User: The target is a bacterial protein containing a response regulatory domain, and the binder is an 83-residue minibinder.

Target sequence: MNKTTPERILYVEDDEDIREIAQLSLEMVGGFTVLLCDSGEQALEQIGAFQPDLILLDVMMPGMDGPSTLTALRQQPEWAQTPVAFMTAKIQPQEIAAYKAMGALDVIAKPFDPIQLPEQIKAIWQLSRQPSA

Starting binder: MSEEERRRRERYRKIIEILAQIPPEHIIMFIIAVYKDPEYRELMRELAIYFAKRNEYIREQILKFLKEQGGEKEFIIVYEEAQ

The two are predicted to dock like this:
């Protein structure tokens, strides 16, 4: 009866091949409804119509990068509390801490496992449902 | 080779690079889950052949799945032709 997983996932990723694998992972394995955006700008344009429960942002993108996209999204009150995770190849502890200080709930390593990615998203969702420490 | 063939080969290479880094059980699960979508069936068949040549466990599990779906003969024919 109560929602235990997110339903609508927005993923911003500029690489066409990675977007295709992510779509297959999230839709076919995870059962989510997914919107793939090729840029932060596209995400800003489409987020209102899509209404995501959770947002994944690739960190390194040409032009508007993941952190800049998060900043822009958080300027809109509707999205100020929406769970966000960054996707990055840089997973050293100080880098993870910096991303979390920016307001991301978690960081997911790239390359991702298409079977594990839906489970990682469910874990981030559970994190977002917990009362603060 | 044509530009279209070059792009298709590059796409497969990138997908294979991602899948080669995950456990064999997860490769099988991914192929099976996506194979159900007719749009991706050719891609999944090609991935299944690639990994079945490299891993006997993957081969056995994929053939079992295809037999259950009525597609075992097609997989075997293509796999043997790629030898």
């Amino acid at each position: 009866m109560n929602k235990t997983t997110p339903e609508r996932i927005l993923y911003v990723e500029d690489d066409e091949d990675i977007r295709e694998i992510a779509q297959l992972s999230l839709e076919m394995v995870g059962g989510f409804t997914v919107l793939l955006c090729d840029s932060g700008e596209q995400a800003l344009e489409q987020i209102g119509a899509f209404q995501p429960d959770l947002i994944l942002l690739d960190v390194m993108m040409p032009g508007m990068d993941g952190p800049s996209t998060l900043t822009a999204l958080r300027q809109q009150p509707e999205w100020a509390q929406t769970p966000v995770a960054f996707m990055t190849a840089k997973i050293q502890p100080q880098e993870i801490a910096a991303y979390k200080a920016m307001g991301a709930l978690d960081v997911i390593a790239k390359p991702f496992d298409p079977i594990q990615l839906p489970e990682q998203i469910k874990a981030i969702w559970q994190l977002s449902r917990q009362p603060s420490a | 080779m044509s530009e279209e063939e070059r792009r298709r080969r590059e796409r497969y290479r990138k997908i294979i690079e991602i899948l080669a880094q995950i456990p064999p059980e997860h490769i099988i699960m991914f192929i099976i889950a996506v194979y159900k979508d007719p749009e991706y069936r050719e891609l999944m068949r090609e991935l299944a052949i690639y990994f079945a040549k490299r891993n006997e466990y993957i081969r056995e599990q994929i053939l079992k799945f295809l037999k259950e779906q009525g597609g075992e003969k097609e997989f075997i024919i293509v796999y043997e032709e790629a030898q």

What is the site like?

Model: One helical stretch of the target offers acidic D17 and E20, with D15 just before it, and nonpolar I21, L24 and M28. A nearby loop adds D113, P114 and I115. Nothing here has been assayed: the structures and all changes in binding are model predictions. Each round makes substitutions in the current lead, the best binder so far.

User: What does F30H+V34S+Y40K do to the starting design?

Model: Computed binding goes down sharply. In the starting binder, F30, V34 and Y40 all rest against target L24, with F30 also reaching P114 and I115, and V34 reaching M28. The variant has no reliable pose. Three polar replacements probably suit this greasy patch poorly, and they are dropped.

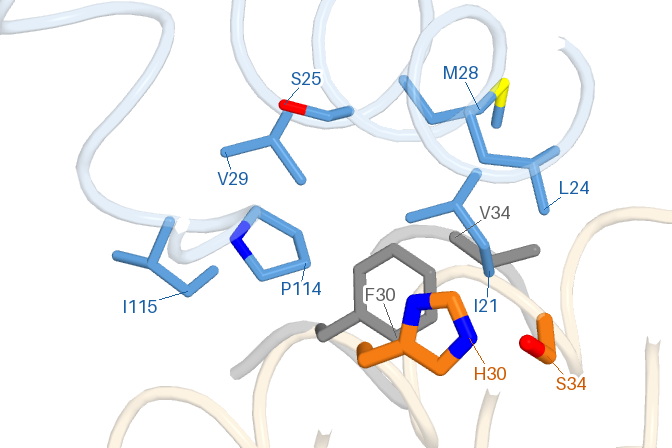
F30H+V34S is overlaid on the earlier pose, with old side chains gray, new ones orange and target residues, including L24, M28 and P114, blue. Throughout, dashed lines are the polar contacts of just the one model drawn; the text follows the consensus of the predictions, so the two can differ.

User: What about I15V+P23R?

Model: The modelled interaction gets much weaker, and the binder sits differently. Its position 15 moves from target I21 to L24. Binder P23 only grazes target D113, whereas R23 forms salt bridges with D15 and D17 and a backbone hydrogen bond to D17. These new bonds apparently cannot make up for losing the original arrangement.

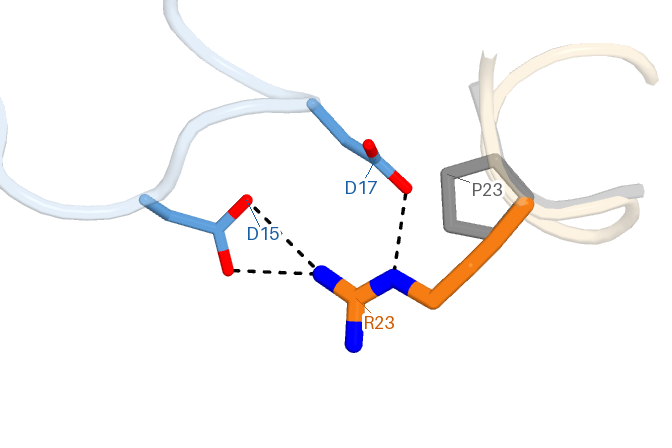
P23R is shown near target D15 and D17, with the old binder overlaid on the new pose.

User: And L19A+D37E?

Model: Computed binding falls a long way. Binder L19 touches target P114, but A19 has no steady partner. E37 keeps the contact D37 makes with target M28, and binder R11 gains one with D17. The lost leucine packing is a plausible cause, though the two substitutions are not separated.

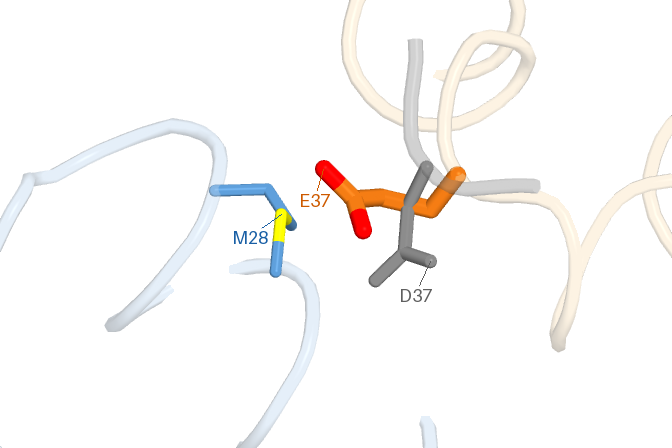
D37E is shown beside target M28.

User: How does K14H+H26M fare?

Model: It makes the modelled interaction far weaker, with no dependable pose. In the current lead, K14 pairs with target D15 and D17, while H26 hydrogen-bonds to D113 and lies against I115 and Q116. Histidine is shorter than lysine and mostly neutral, and methionine cannot donate that hydrogen bond, so either could be responsible.

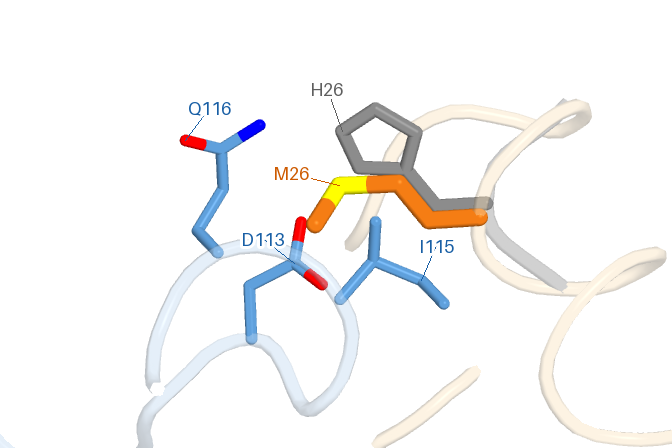
H26M is overlaid on the earlier pose near target D113, I115 and Q116.

User: What happens with L19Y+V34A?

Model: Computed binding drops steeply, and the binder cannot be placed with confidence. Tyrosine may be too bulky where binder L19 meets target P114, and alanine may be too short to reach target L24 and M28 as V34 does.

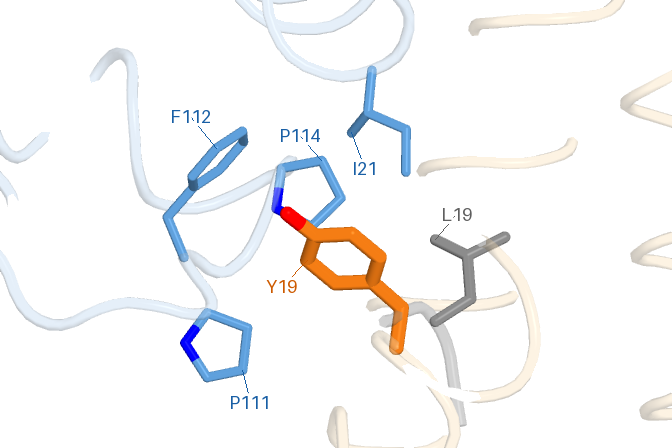
L19Y is shown with target I21, P111, F112 and P114.

User: And with M29L+Y40M?

Model: The modelled interaction weakens greatly. Binder position 29 still touches target I115 and position 40 still touches L24, so the contacts do not explain the loss. The starting design remains the current lead.

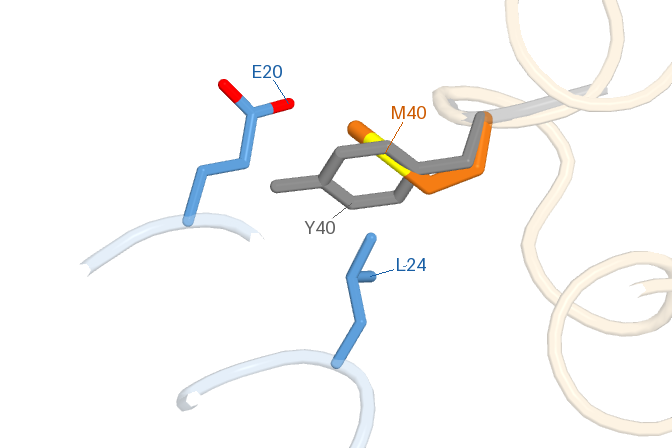
Y40M is shown near target E20 and L24.

User: What comes of R11Y+Q21H+F30M?

Model: Computed binding goes far down, and no trustworthy pose emerges. The substitutions remove the charge that binder R11 pairs with target E20, alter Q21 at the fringe of target P111, and replace the F30 ring against L24, P114 and I115. This round cannot apportion the loss among them.

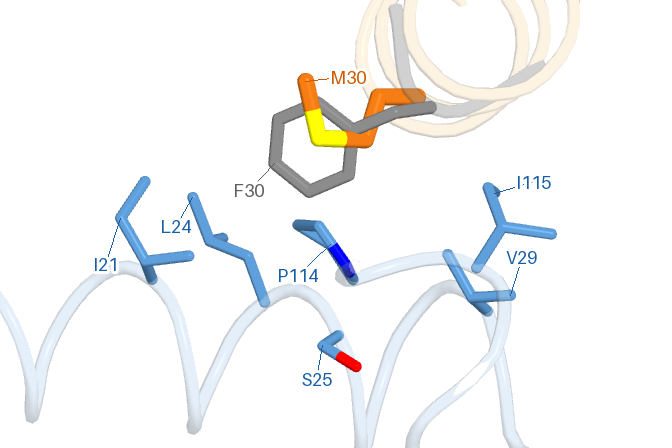
F30M is overlaid on the earlier pose among target L24, P114 and I115.

User: How about Q21M+H26L+F30L?

Model: The modelled interaction is much weaker, with an uncertain pose. Binder Q21 makes little contact to begin with, so suspicion falls more on leucine's inability to replace H26's hydrogen bond to target D113, or to match F30's broad face against L24, P114 and I115.

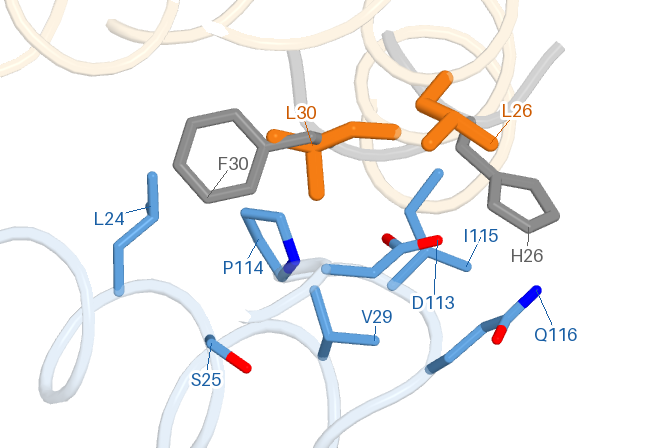
H26L+F30L is shown with target L24, D113, P114, I115 and Q116.

User: What does L19Q+Y40P give?

Model: A large fall in computed binding, with no settled pose. Glutamine puts a polar group where binder L19 meets target P114. Proline removes the ring resting on target L24 and may distort the binder's third helix.

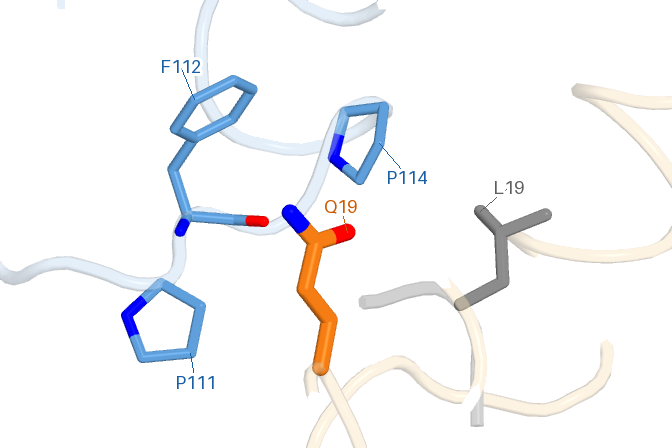
L19Q is overlaid on the earlier pose beside target P111, F112 and P114.

User: And F30M+Y40H?

Model: Computed binding is essentially unchanged, so the current lead stays. Binder M30 keeps target P114 but loses L24 and I115, while H40 still touches L24. Elsewhere, binder I15 gains target D17 and E20, binder L19 gains I21, and binder K14 loses its salt bridge to D17. These shifts may offset one another. F30M is therefore tolerable in at least one setting, which cautions against blaming it alone for the result of R11Y+Q21H+F30M.

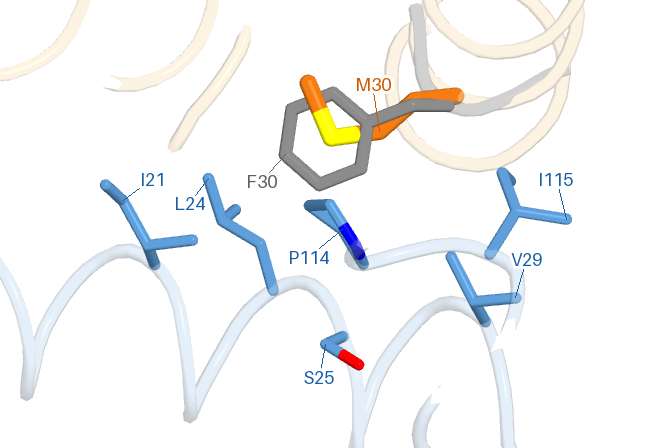
F30M is shown among target I21, L24, P114 and I115.

User: What is the effect of I15L+P23K+V34A?

Model: The modelled interaction gets far weaker, leaving the pose unresolved. The round reshapes binder I15 against target I21, replaces a rigid loop proline near D113, and trims V34 beside L24 and M28. All three positions also figure in earlier losses, but never alone.

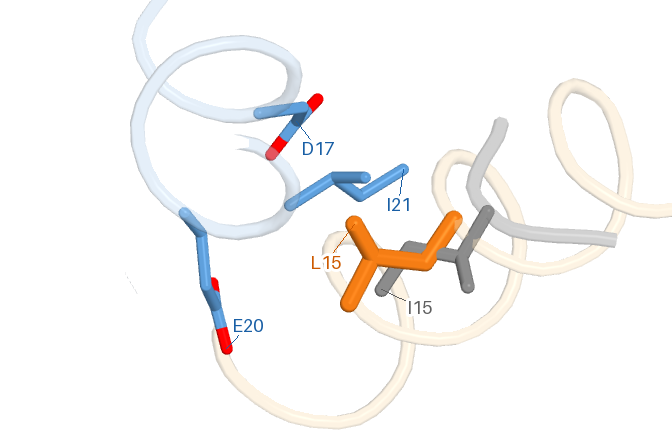
I15L is shown with target D17, E20 and I21.

User: How does R11L+I22V turn out?

Model: Computed binding goes up, and this variant becomes the current lead. Binder L11 lies against target D17 and E20 in place of R11's salt bridge to E20, while binder R7 gains salt bridges to E16 and D17. V22 keeps target D113 but gives up P114. Binder F30 also loses I115, and V34 loses L24 and M28. Leucine packing, with R7 taking over the charge pairing, may outweigh these losses, though neither substitution is isolated.

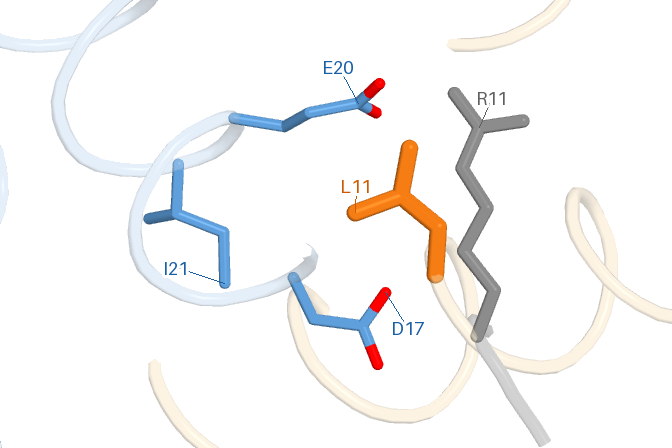
R11L is shown beside target D17, E20 and I21.

User: What does K14R+E39K do to that design?

Model: The modelled interaction gets stronger, and both substitutions carry forward. Binder R14 keeps the salt bridges to target D15 and D17 but lacks the I21 contact that K14 has in the preceding lead. Position 39 has no steady target contact either way. Binder A33 gains target V29, and R7 loses its bridge to D17. Arginine's broad charged group may span two acids better, or K39 may favor this acidic target from a distance.

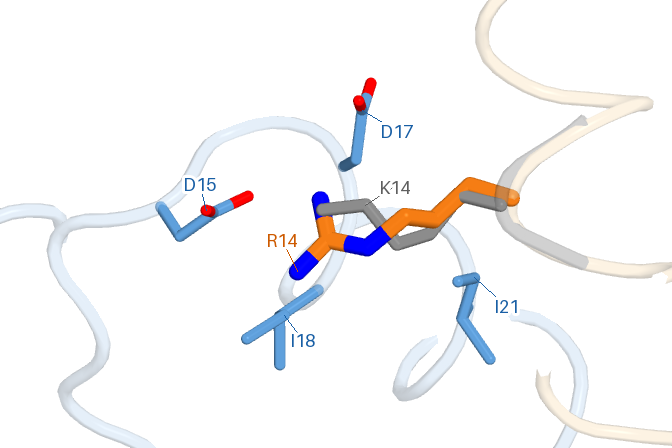
K14R is shown with target D15, D17, I18 and I21.

User: What about F30Y+Y40M+L43F?

Model: Computed binding goes down heavily, with no reliable pose, so the current lead stands. In that lead, F30 touches target L24 and P114, Y40 touches L24 and M28, and L43 just brushes L24. A buried hydroxyl at 30, a missing ring at 40 or crowding at 43 could each contribute.

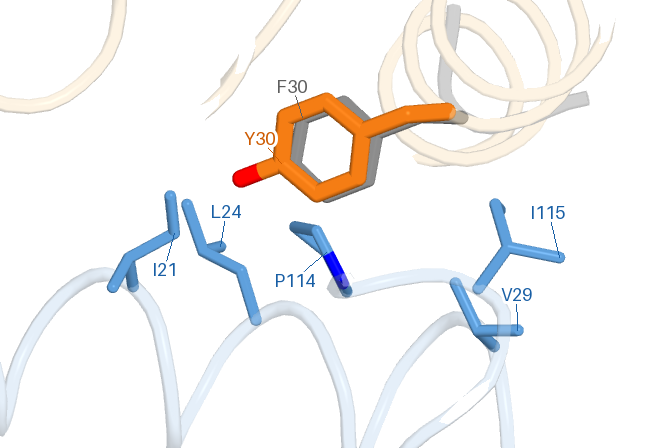
F30Y is shown among target I21, L24, V29, P114 and I115.

User: And M29E+I76L+I77V?

Model: The modelled interaction strengthens, making this the current lead. Binder E29 touches target I115 as M29 does, and positions 76 and 77, in the fifth helix, have no steady target contact before or after. Binder L11 gains target I21, V34 regains L24 and M28, and Y40 loses M28. The substituted residues' own contacts do not explain the gain, which may reflect a small shift in seating.

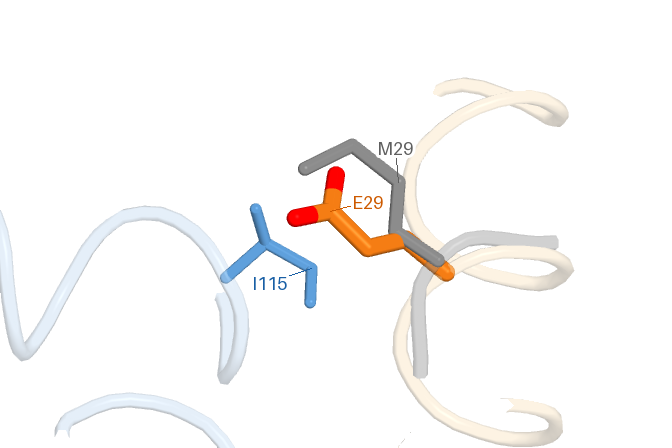
M29E is shown beside target I115.

User: What happens with H26V+V34L?

Model: Computed binding drops sharply and the pose becomes uncertain, so neither is kept. Valine cannot reproduce binder H26's hydrogen bond to target D113 and may fall short of I115 and Q116. Leucine at 34 may also crowd target L24 and M28.

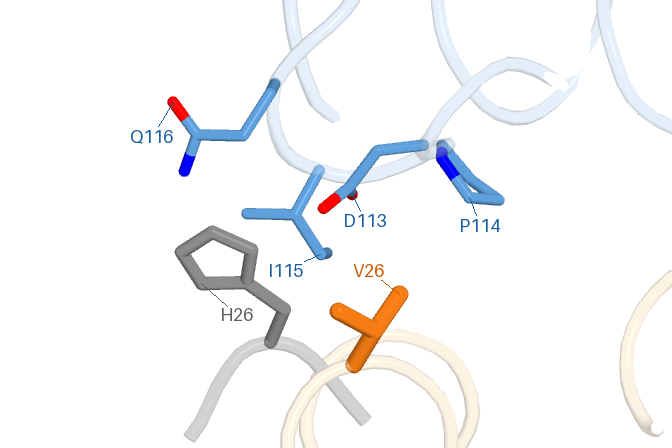
H26V is shown with target D113, P114, I115 and Q116.

User: Which design is best overall, and what does this target want from a binder?

Model: The best carries R11L+K14R+I22V+M29E+E39K+I76L+I77V. Its computed binding is far above that of the start, and its interface is predicted with confidence.

Final binder: MSEEERRRRELYRRIIEILAQVPPEHIIEFIIAVYKDPKYRELMRELAIYFAKRNEYIREQILKFLKEQGGEKEFLVVYEEAQ

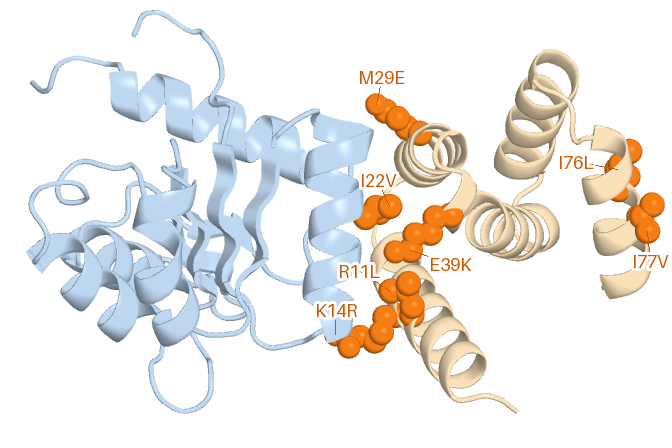
The whole final complex shows the target in pale blue and the binder in pale orange, with side chains that differ from the start as orange spheres.

The predictions favor positive side chains facing the target's acids, with binder R7 pairing with E16 and D17, and R14 with D15 and D17. Alongside them, they favor aliphatic residues at binder positions 11, 15, 18 and 19 to cover target I21 and P114.

At the target's loop, they favor binder H26 hydrogen-bonding to D113, flanked by V22 on D113 and E29 on I115. Over target L24 and M28, they favor nonpolar F30 and V34 and a ring at binder position 40, where the final Y40 also hydrogen-bonds to target E20. F30M+Y40H is tolerated in the starting design without a gain.

The predictions argue against replacing binder I15, L19, P23, H26 or V34, and against making positions 30, 34 and 40 polar together. Every such round lowers computed binding greatly, although each involves several substitutions, so the importance of any one position remains an inference.